# Reading a minibinder's interface with a methyltransferase

Our target is a SAM-dependent methyltransferase from Alphaproteobacteria.

Here is its sequence: MQNTSHAVMAQRHEAKDSADDFPTPPWATRALIEHIVGVDQVRGLTCLEPAAGRGYMARPLAEYFSQVDSADAYSYGFAPVRDFLTFPYEAMSHDWVITNPPFRLAEEFVDRAMTVARKGVAILARTVFLESVGRYEGIFRENPPTAFAQFSERVPMVKGRLDQKASTATGYAWFVWEKTSSVVVPRLMWVPPCRKKLEKQSDYQG

And here is the 70-residue minibinder we start from: SERETTIAMLRRYIKSHKAAIAVLQGDIRELQREGSARAKEEIRSARRFIRRFRRRVASFQRKLAAVLAA

Predicted starting complex, target first:
């Protein structure tokens, strides 16, 4: 169940400075569009990145979407300060919602994103997001993704920074809800090795 | 207070899910006028999401009632 108290707001302020800022490498974001959703499928569409941090996901999304609106519950100097779970986003105001949500709030982010996005929702999360009785009952039983795409490569996720040379001990996947699809059984797929093709040196210069 | 914050958020979530249902109902009407095979597929998907959203509204309404009764 979502937590809507002042304690949640305090946790979110604290996370700005420390706990849950794990920037997604831009090549991993390009992989969502190039290998899962389809470049032609998003041409001319709008996207919301509601936990944009310093913009490491929003910027590569802007290479594909005609408009990427960005926000974060905390000030990182990139986007307006807006709490995704409380800010009054209009229903179905964007075509896609794409983000790497704070780990502790990922269920709430999915629930909210489903009301904001007309065409799809995608979240980057650790592979173990598939687990737990709570997520089964709160998300997956009644609202399974249409695609679960496991990265075949390590996706380097380092707290507080984008680091080209970092490594990680855990796996990551894209969880995708394609809302115009009539298919109800999720497909398992792999994101192929693609870092060499999709990574740009300029991703790390700023 | 924490209780007041919880009540406000539950009401907000109920409102947002009802708004999403209304948008999908309008989309279905437009798709029905179009009548294509693709439109029929999109109608099936929209109806599935309306059902999911109605279940979420009912869940939030139950939680709201419990908080108000306490």
């Amino acid at each position: 169940m979502q937590n809507t108290s002042h304690a949640v707001m305090a946790q979110r302020h604290e996370a700005k400075d420390s706990a849950d800022d794990f920037p997604t490498p831009p090549w991993a974001t390009r992989a969502l569009i190039e290998h899962i959703v389809g470049v032609d499928q998003v041409r001319g569409l709008t996207c919301l990145e509601p936990a944009a941090g310093r913009g490491y996901m929003a910027r590569p999304l802007a290479e594909y979407f005609s408009q990427v609106d960005s926000a974060d519950a905390y000030s990182y100097g990139f986007a307006p300060v807006r709490d995704f779970l409380t800010f009054p986003y209009e229903a179905m105001s964007h075509d896609w919602v794409i983000t790497n949500p704070p780990f502790r709030l990922a269920e709430e982010f999915v629930d909210r994103a489903m009301t904001v996005a007309r065409k799809g929702v995608a979240i980057l999360a650790r592979t173990v997001f598939l687990e737990s009785v709570g997520r089964y009952e709160g998300i997956f039983r009644e609202n399974p993704p249409t695609a679960f795409a496991q990265f075949s490569e390590r996706v380097p996720m380092v707290k507080g920074r984008l680091d080209q040379k970092a490594s990680t001990a855990t796996g990551y996947a894209w969880f995708v809800w394609e809302k115009t699809s009539s298919v109800v059984v999720p497909r398992l797929m792999w994101v192929p090795p693609c870092r060499k093709k999709l990574e740009k040196q300029s991703d790390y210069q700023g | 207070s924490e209780r007041e914050t919880t009540i406000a958020m539950l009401r907000r979530y109920i409102k947002s899910h009802k708004a999403a249902i209304a948008v999908l109902q309008g989309d279905i009407r437009e798709l029905q006028r179009e009548g294509s095979a693709r439109a029929k597929e999109e109608i099936r998907s929209a109806r599935r999401f309306i059902r999911r959203f109605r279940r979420r509204v009912a869940s939030f309404q139950r939680k709201l009632a419990a908080v108000l009764a306490a």

Every structure here is predicted, and every verdict on binding is computed from those structures rather than measured.

## 1. Leucine 24 to glutamate

Let's begin on the binder's first helix, where Leu24 rests against the target's Met92. We change it to glutamate.

Predicted binding is sharply reduced, and the model cannot place the binder with confidence. A likely reason is that a charged carboxylate makes a poor partner for methionine's oily side chain. The starting design remains the parent sequence, the one we build on.

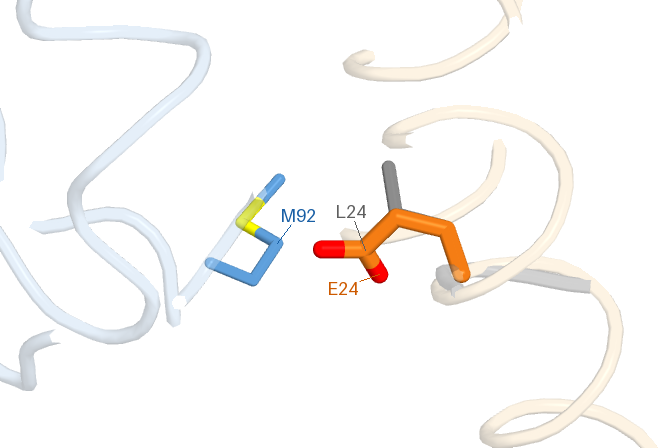
Leucine 24 to glutamate, overlaid on the parent's pose near target Met92, with the old side chain gray, the new one orange and the target blue. These views use one predicted model apiece and draw its polar contacts as dashes; the description keeps to bonds found in a majority of the models.

## 2. Glutamate 2 to asparagine

Near the binder's amino terminus, Glu2 touches the target's Ser5. This candidate carries the shorter, neutral asparagine.

Predicted binding is essentially unchanged, so we keep the parent. Asn2 has no lasting contact with the target, while binder Arg48 gains a hydrogen bond to the backbone of target Ser182. The Ser5 contact appears dispensable.

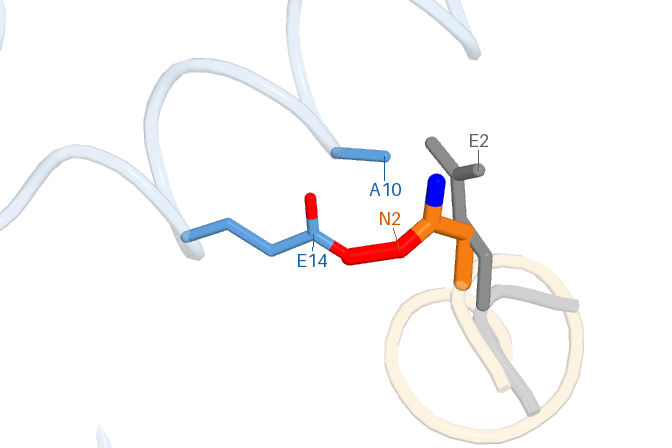
Glutamate 2 to asparagine, with the old binder overlaid on the new pose, near target Ala10 and Glu14.

## 3. Alanine 20 to arginine

Now take Ala20, in the binder's first helix, whose methyl group sits against target Thr115. In its place goes a long, positively charged arginine.

This candidate scores far below the parent and is dropped. No reliable pose emerges, but we can infer that the helix lies too close to the target here to admit so large a side chain.

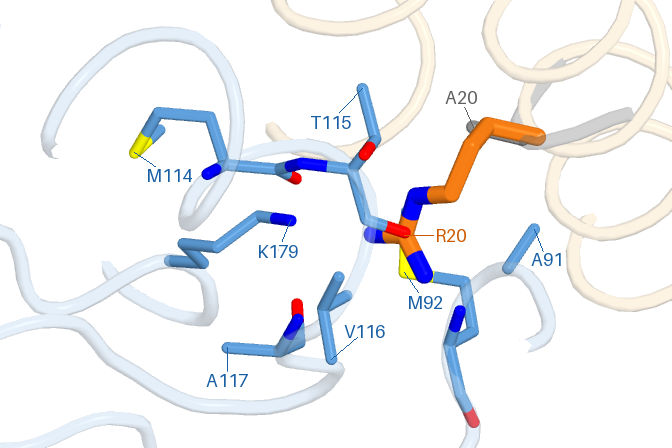
Alanine 20 to arginine, overlaid on the parent's pose near target Met92, Met114 and Thr115.

## 4. Serine 45 to isoleucine

Over on the binder's second helix, Ser45 hydrogen bonds to the target backbone at Lys179 and Ser181. Isoleucine replaces its hydroxyl with branched hydrocarbon.

Predicted affinity increases, and this becomes the parent sequence. Ile45 lies against target Ser181 and Ser182. Elsewhere, binder Met9 meets the target's own Met9 and binder Arg12 reaches target Pro88, while binder Arg52 stops packing against target Glu142. Nonpolar bulk may suit this loop better than hydrogen bonds that compete with water, though the distant shifts could also contribute.

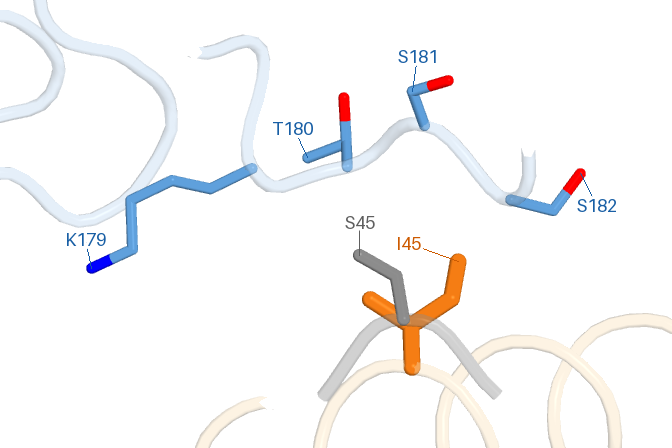
Serine 45 to isoleucine, beside the target loop from Lys179 to Ser182.

## 5. Alanine 20 to arginine, alongside Ile45

With Ile45 in place, binder Ala20 still touches target Thr115, and the mutation to arginine comes up again.

The predicted effect is strongly negative, and the parent stays. Once more the model finds no convincing arrangement, which suggests that the change on the second helix makes no extra room here.

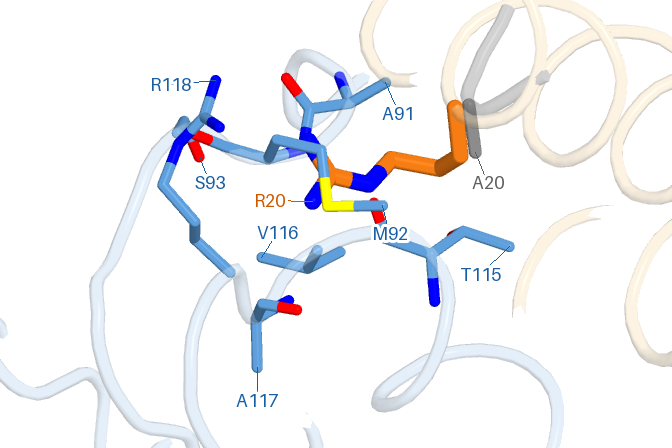
Alanine 20 to arginine, overlaid on the Ile45 parent's pose near target Met92, Thr115 and Arg118.

## 6. Phenylalanine 53 to arginine

Phe53, on the binder's second helix, sets its ring against target Met114. What happens with arginine there?

The candidate is far less likely to bind, by the model, and has no dependable pose. Presumably the mutation both removes hydrophobic packing and pushes a charge into a nonpolar patch. We keep Phe53.

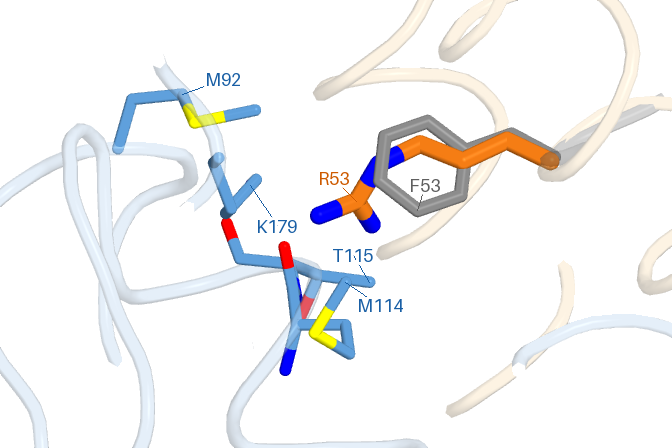
Phenylalanine 53 to arginine, overlaid on the parent's pose near target Met92, Met114, Thr115 and Lys179.

## 7. Arginine 52 to leucine

Next door, binder Arg52 makes a hydrogen bond to target Asn143. Leucine is shorter and uncharged.

Predicted binding is improved, so Leu52 joins Ile45 in the parent sequence. The leucine nestles against target Glu142 and Asn143, and binder Met9 picks up a contact with target Glu108. Notice that even polar residues offer carbon atoms to pack against. A compact side chain may cover them with less loss of freedom than a flexible arginine.

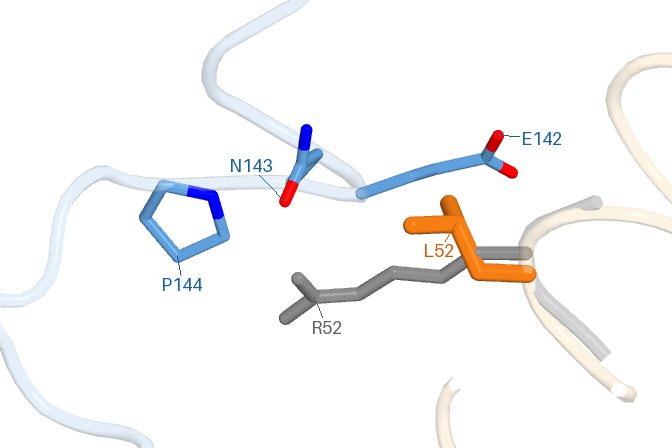
Arginine 52 to leucine, with target Glu142, Asn143 and Pro144.

## 8. Histidine 17 to lysine

Back on the first helix, binder His17 lies against target Asp111 and Thr115. This mutation trades its ring for lysine's positively charged chain.

Predicted affinity decreases steeply, and His17 stays. You might expect a salt bridge to Asp111, but the model gives no trustworthy complex to inspect. Perhaps the flat, largely neutral ring fits a sheltered space where lysine's charge would be costly to bury.

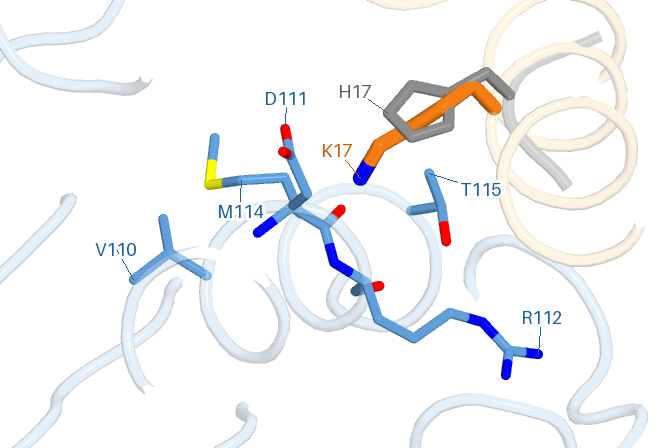
Histidine 17 to lysine, overlaid on the parent's pose near target Asp111, Arg112 and Thr115.

## 9. Leucine 52 to isoleucine

Binder Leu52, which touches target Glu142 and Asn143, now becomes its isomer, isoleucine.

The candidate scores about level with the parent, so leucine remains. Ile52 keeps the Asn143 contact but not the one with Glu142. Binder Arg56 now touches target Gly138, and binder Arg48 loses its hydrogen bond to the backbone of target Ser181. Either medium-sized hydrophobic residue seems to serve.

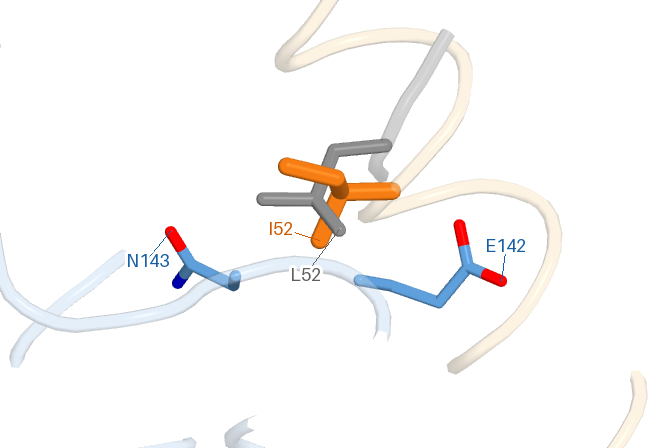
Leucine 52 to isoleucine, beside target Glu142 and Asn143.

## 10. Glutamate 41 to aspartate

Early in the second helix, binder Glu41 hydrogen bonds to target Ser182. Aspartate has the same charge on a chain one carbon shorter.

The predicted effect is neutral, and the parent stands. Asp41 has no consistent target partner, probably because it falls short. That hydrogen bond, then, seems to be worth little.

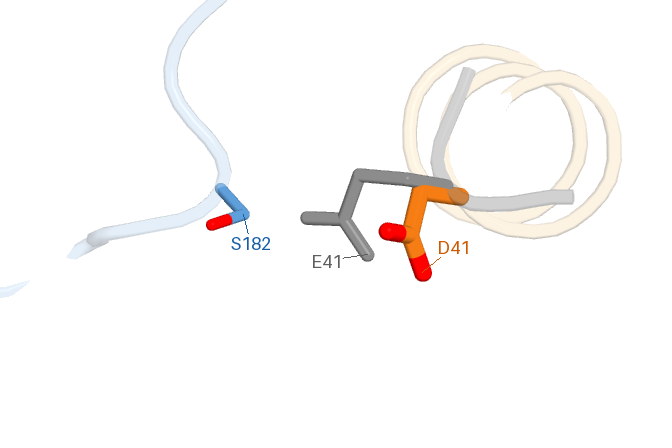
Glutamate 41 to aspartate, near target Ser182.

## 11. Alanine 19 to valine

Ala19, on the binder's first helix, only grazes target Ala91. Valine adds a pair of methyl groups.

Predicted binding is reduced, and we keep alanine. Val19 does pack against Ala91, but binder Tyr13 loses its contact with target Asp111. The extra bulk may nudge the helix out of position, and valine is also less comfortable in helices than alanine.

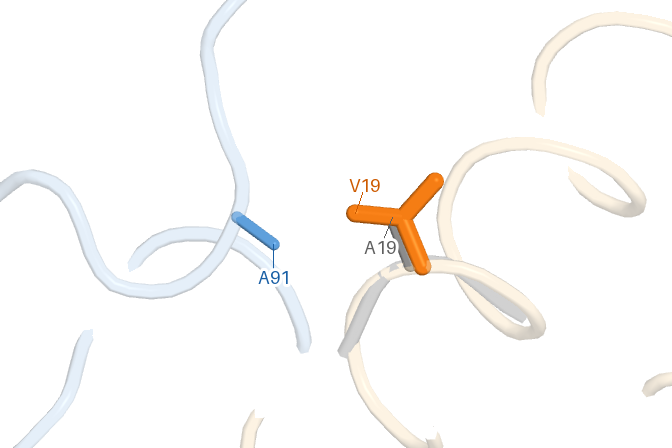
Alanine 19 to valine, next to target Ala91.

## 12. Arginine 55 to lysine

On the second helix, binder Arg55 both leans on target Glu142 and forms a salt bridge with it. Here it becomes lysine.

We see no real change in predicted affinity, and Arg55 is retained. Lys55 preserves the salt bridge without the packing, which suggests that either positive residue will do.

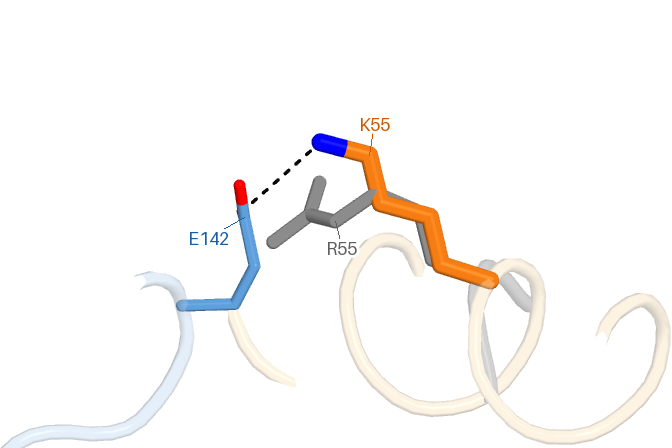
Arginine 55 to lysine, with target Glu142.

## 13. Phenylalanine 49 to tryptophan

Binder Phe49, also on the second helix, contacts target Met114 and Lys179. Tryptophan brings a larger ring system and a hydrogen bond donor.

By the model, this candidate is about as likely to bind as the parent, which we keep. Trp49 holds those contacts, reaches target Asn143 and hydrogen bonds to the Lys179 backbone. There appears to be room for it, but the contacts don't explain why the additions bring no gain.

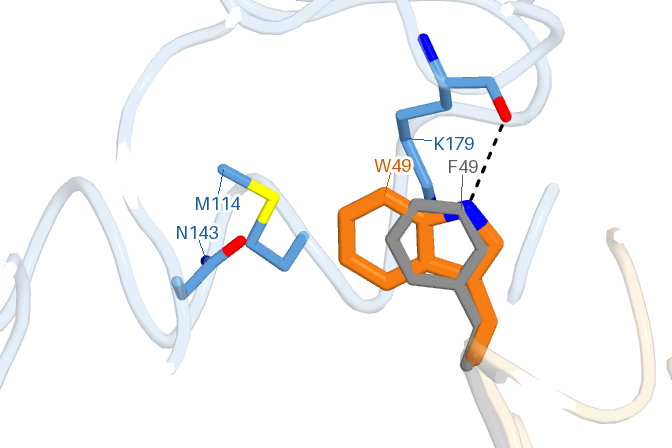
Phenylalanine 49 to tryptophan, among target Met114, Asn143 and Lys179.

## 14. Tyrosine 13 to leucine

In the current parent, Tyr13 on the first helix touches target Leu85, Glu108, Asp111 and Arg112, and hydrogen bonds to the Glu108 backbone. We replace it with leucine.

This candidate scores above the parent, and Leu13 is carried forward with Ile45 and Leu52. The leucine touches only Arg112, and binder Ser16 now packs against that same target residue. Shedding contacts doesn't itself explain the gain, but a smaller side chain may let the helix settle more comfortably.

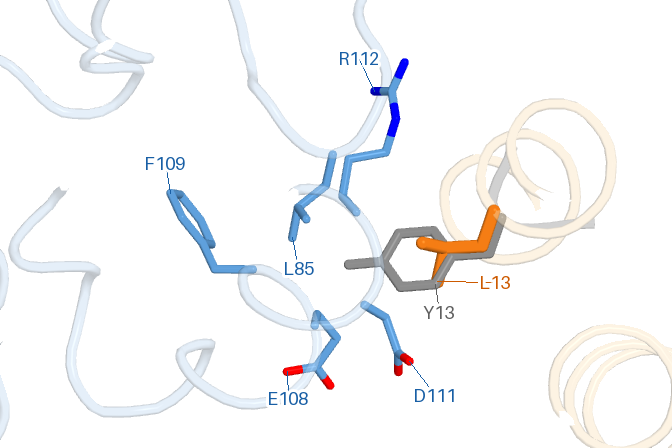
Tyrosine 13 to leucine, with target Leu85, Glu108, Asp111 and Arg112.

## 15. Threonine 5 to tyrosine

Near the start of the first helix, binder Thr5 just brushes the target's Met9. Tyrosine gives this position a much longer reach.

Predicted binding is about the same, so the parent is kept. Tyr5 hydrogen bonds to target Asp83 and lies against both it and Thr86. At the rim of the interface, such contacts may barely repay the cost of displacing water.

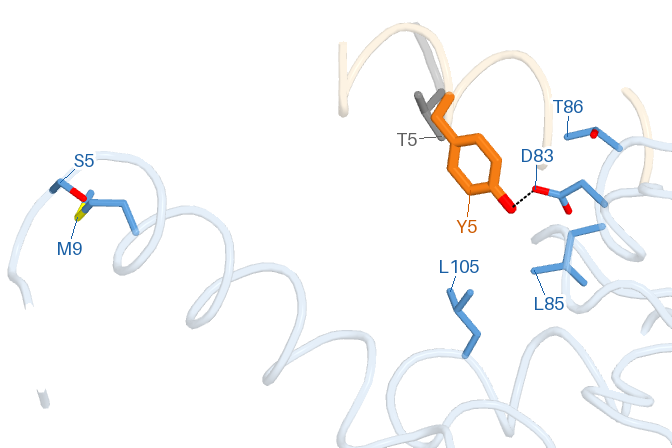
Threonine 5 to tyrosine, near target Met9, Asp83 and Thr86.

## 16. Methionine 9 to arginine

One turn along, the binder's Met9 rests on target Leu85 and Glu108. This candidate has arginine instead.

The mutation has little predicted effect and is not adopted. Arg9 stays against Leu85 and forms a salt bridge with target Asp83, but no longer touches Glu108. The gain and the loss plausibly cancel.

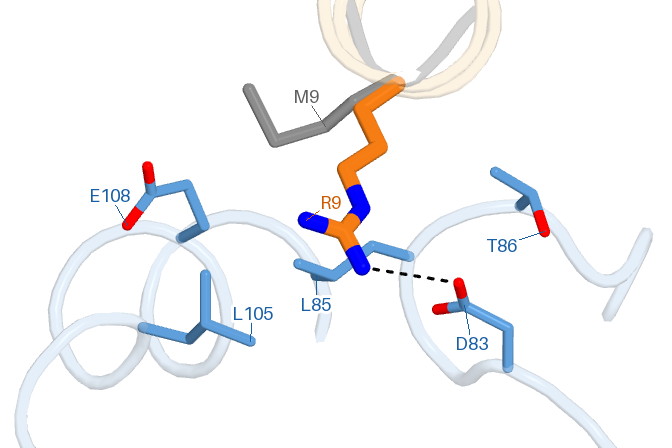
Binder methionine 9 to arginine, with target Asp83, Leu85 and Glu108.

## 17. Arginine 3 to glutamate

Binder Arg3, at the tip of the first helix, has no regular partner on the target. Glutamate reverses its charge.

Predicted affinity holds roughly steady, and the parent stays. Glu3 finds no partner either, so this position probably faces solvent.

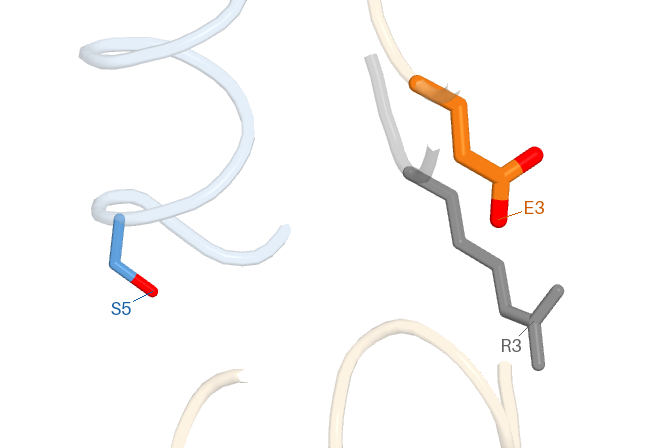
Arginine 3 to glutamate, shown with target Ser5.

## What this target wants from a binder

The best design overall is candidate 14, which scores far above the start and has a confidently predicted interface. It combines serine 45 to isoleucine, arginine 52 to leucine and tyrosine 13 to leucine.

Here is its sequence: SERETTIAMLRRLIKSHKAAIAVLQGDIRELQREGSARAKEEIRIARRFIRLFRRRVASFQRKLAAVLAA

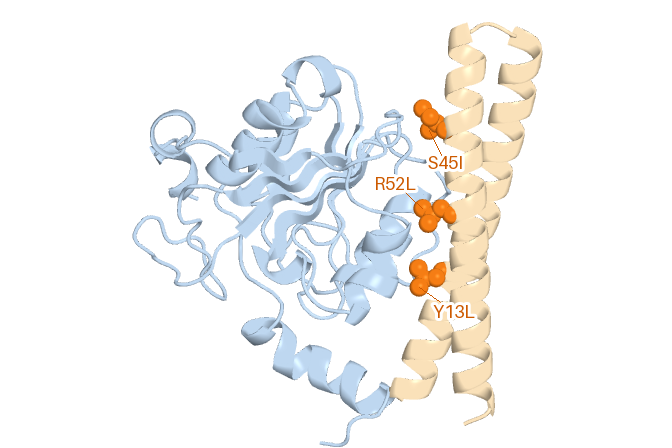
The whole final complex, with the target pale blue, the binder pale orange and the changed side chains Leu13, Ile45 and Leu52 as orange spheres.

So what should you take away? The predictions favor a close, largely nonpolar fit over target Met92 and the helix bearing Asp111, Met114 and Thr115. On the binder, that means hydrophobic Leu24, aromatic Phe53, tiny Ala20 and the ring of His17. The charged replacement tried at each sharply reduces predicted binding, though gentler replacements are untested. Nearby, position 19 fares better with alanine than valine, while position 49 accepts phenylalanine or tryptophan.

Around that center, the model prefers medium-sized aliphatic side chains: Leu13 against target Arg112, Ile45 against target Ser182, and leucine or isoleucine at 52 against target Asn143. Modelled salt bridges join binder Asp27, Arg55 and Arg56 to target Arg118, Glu142 and Asp111, respectively, although only position 55 is probed, and lysine serves there too. The mutations at binder positions 2, 3, 5, 9 and 41 make little difference.

In short, the predictions favor keeping new charges out of the center, avoiding bulk at 19 and 20, and putting a good fit ahead of extra polar contacts at the rim.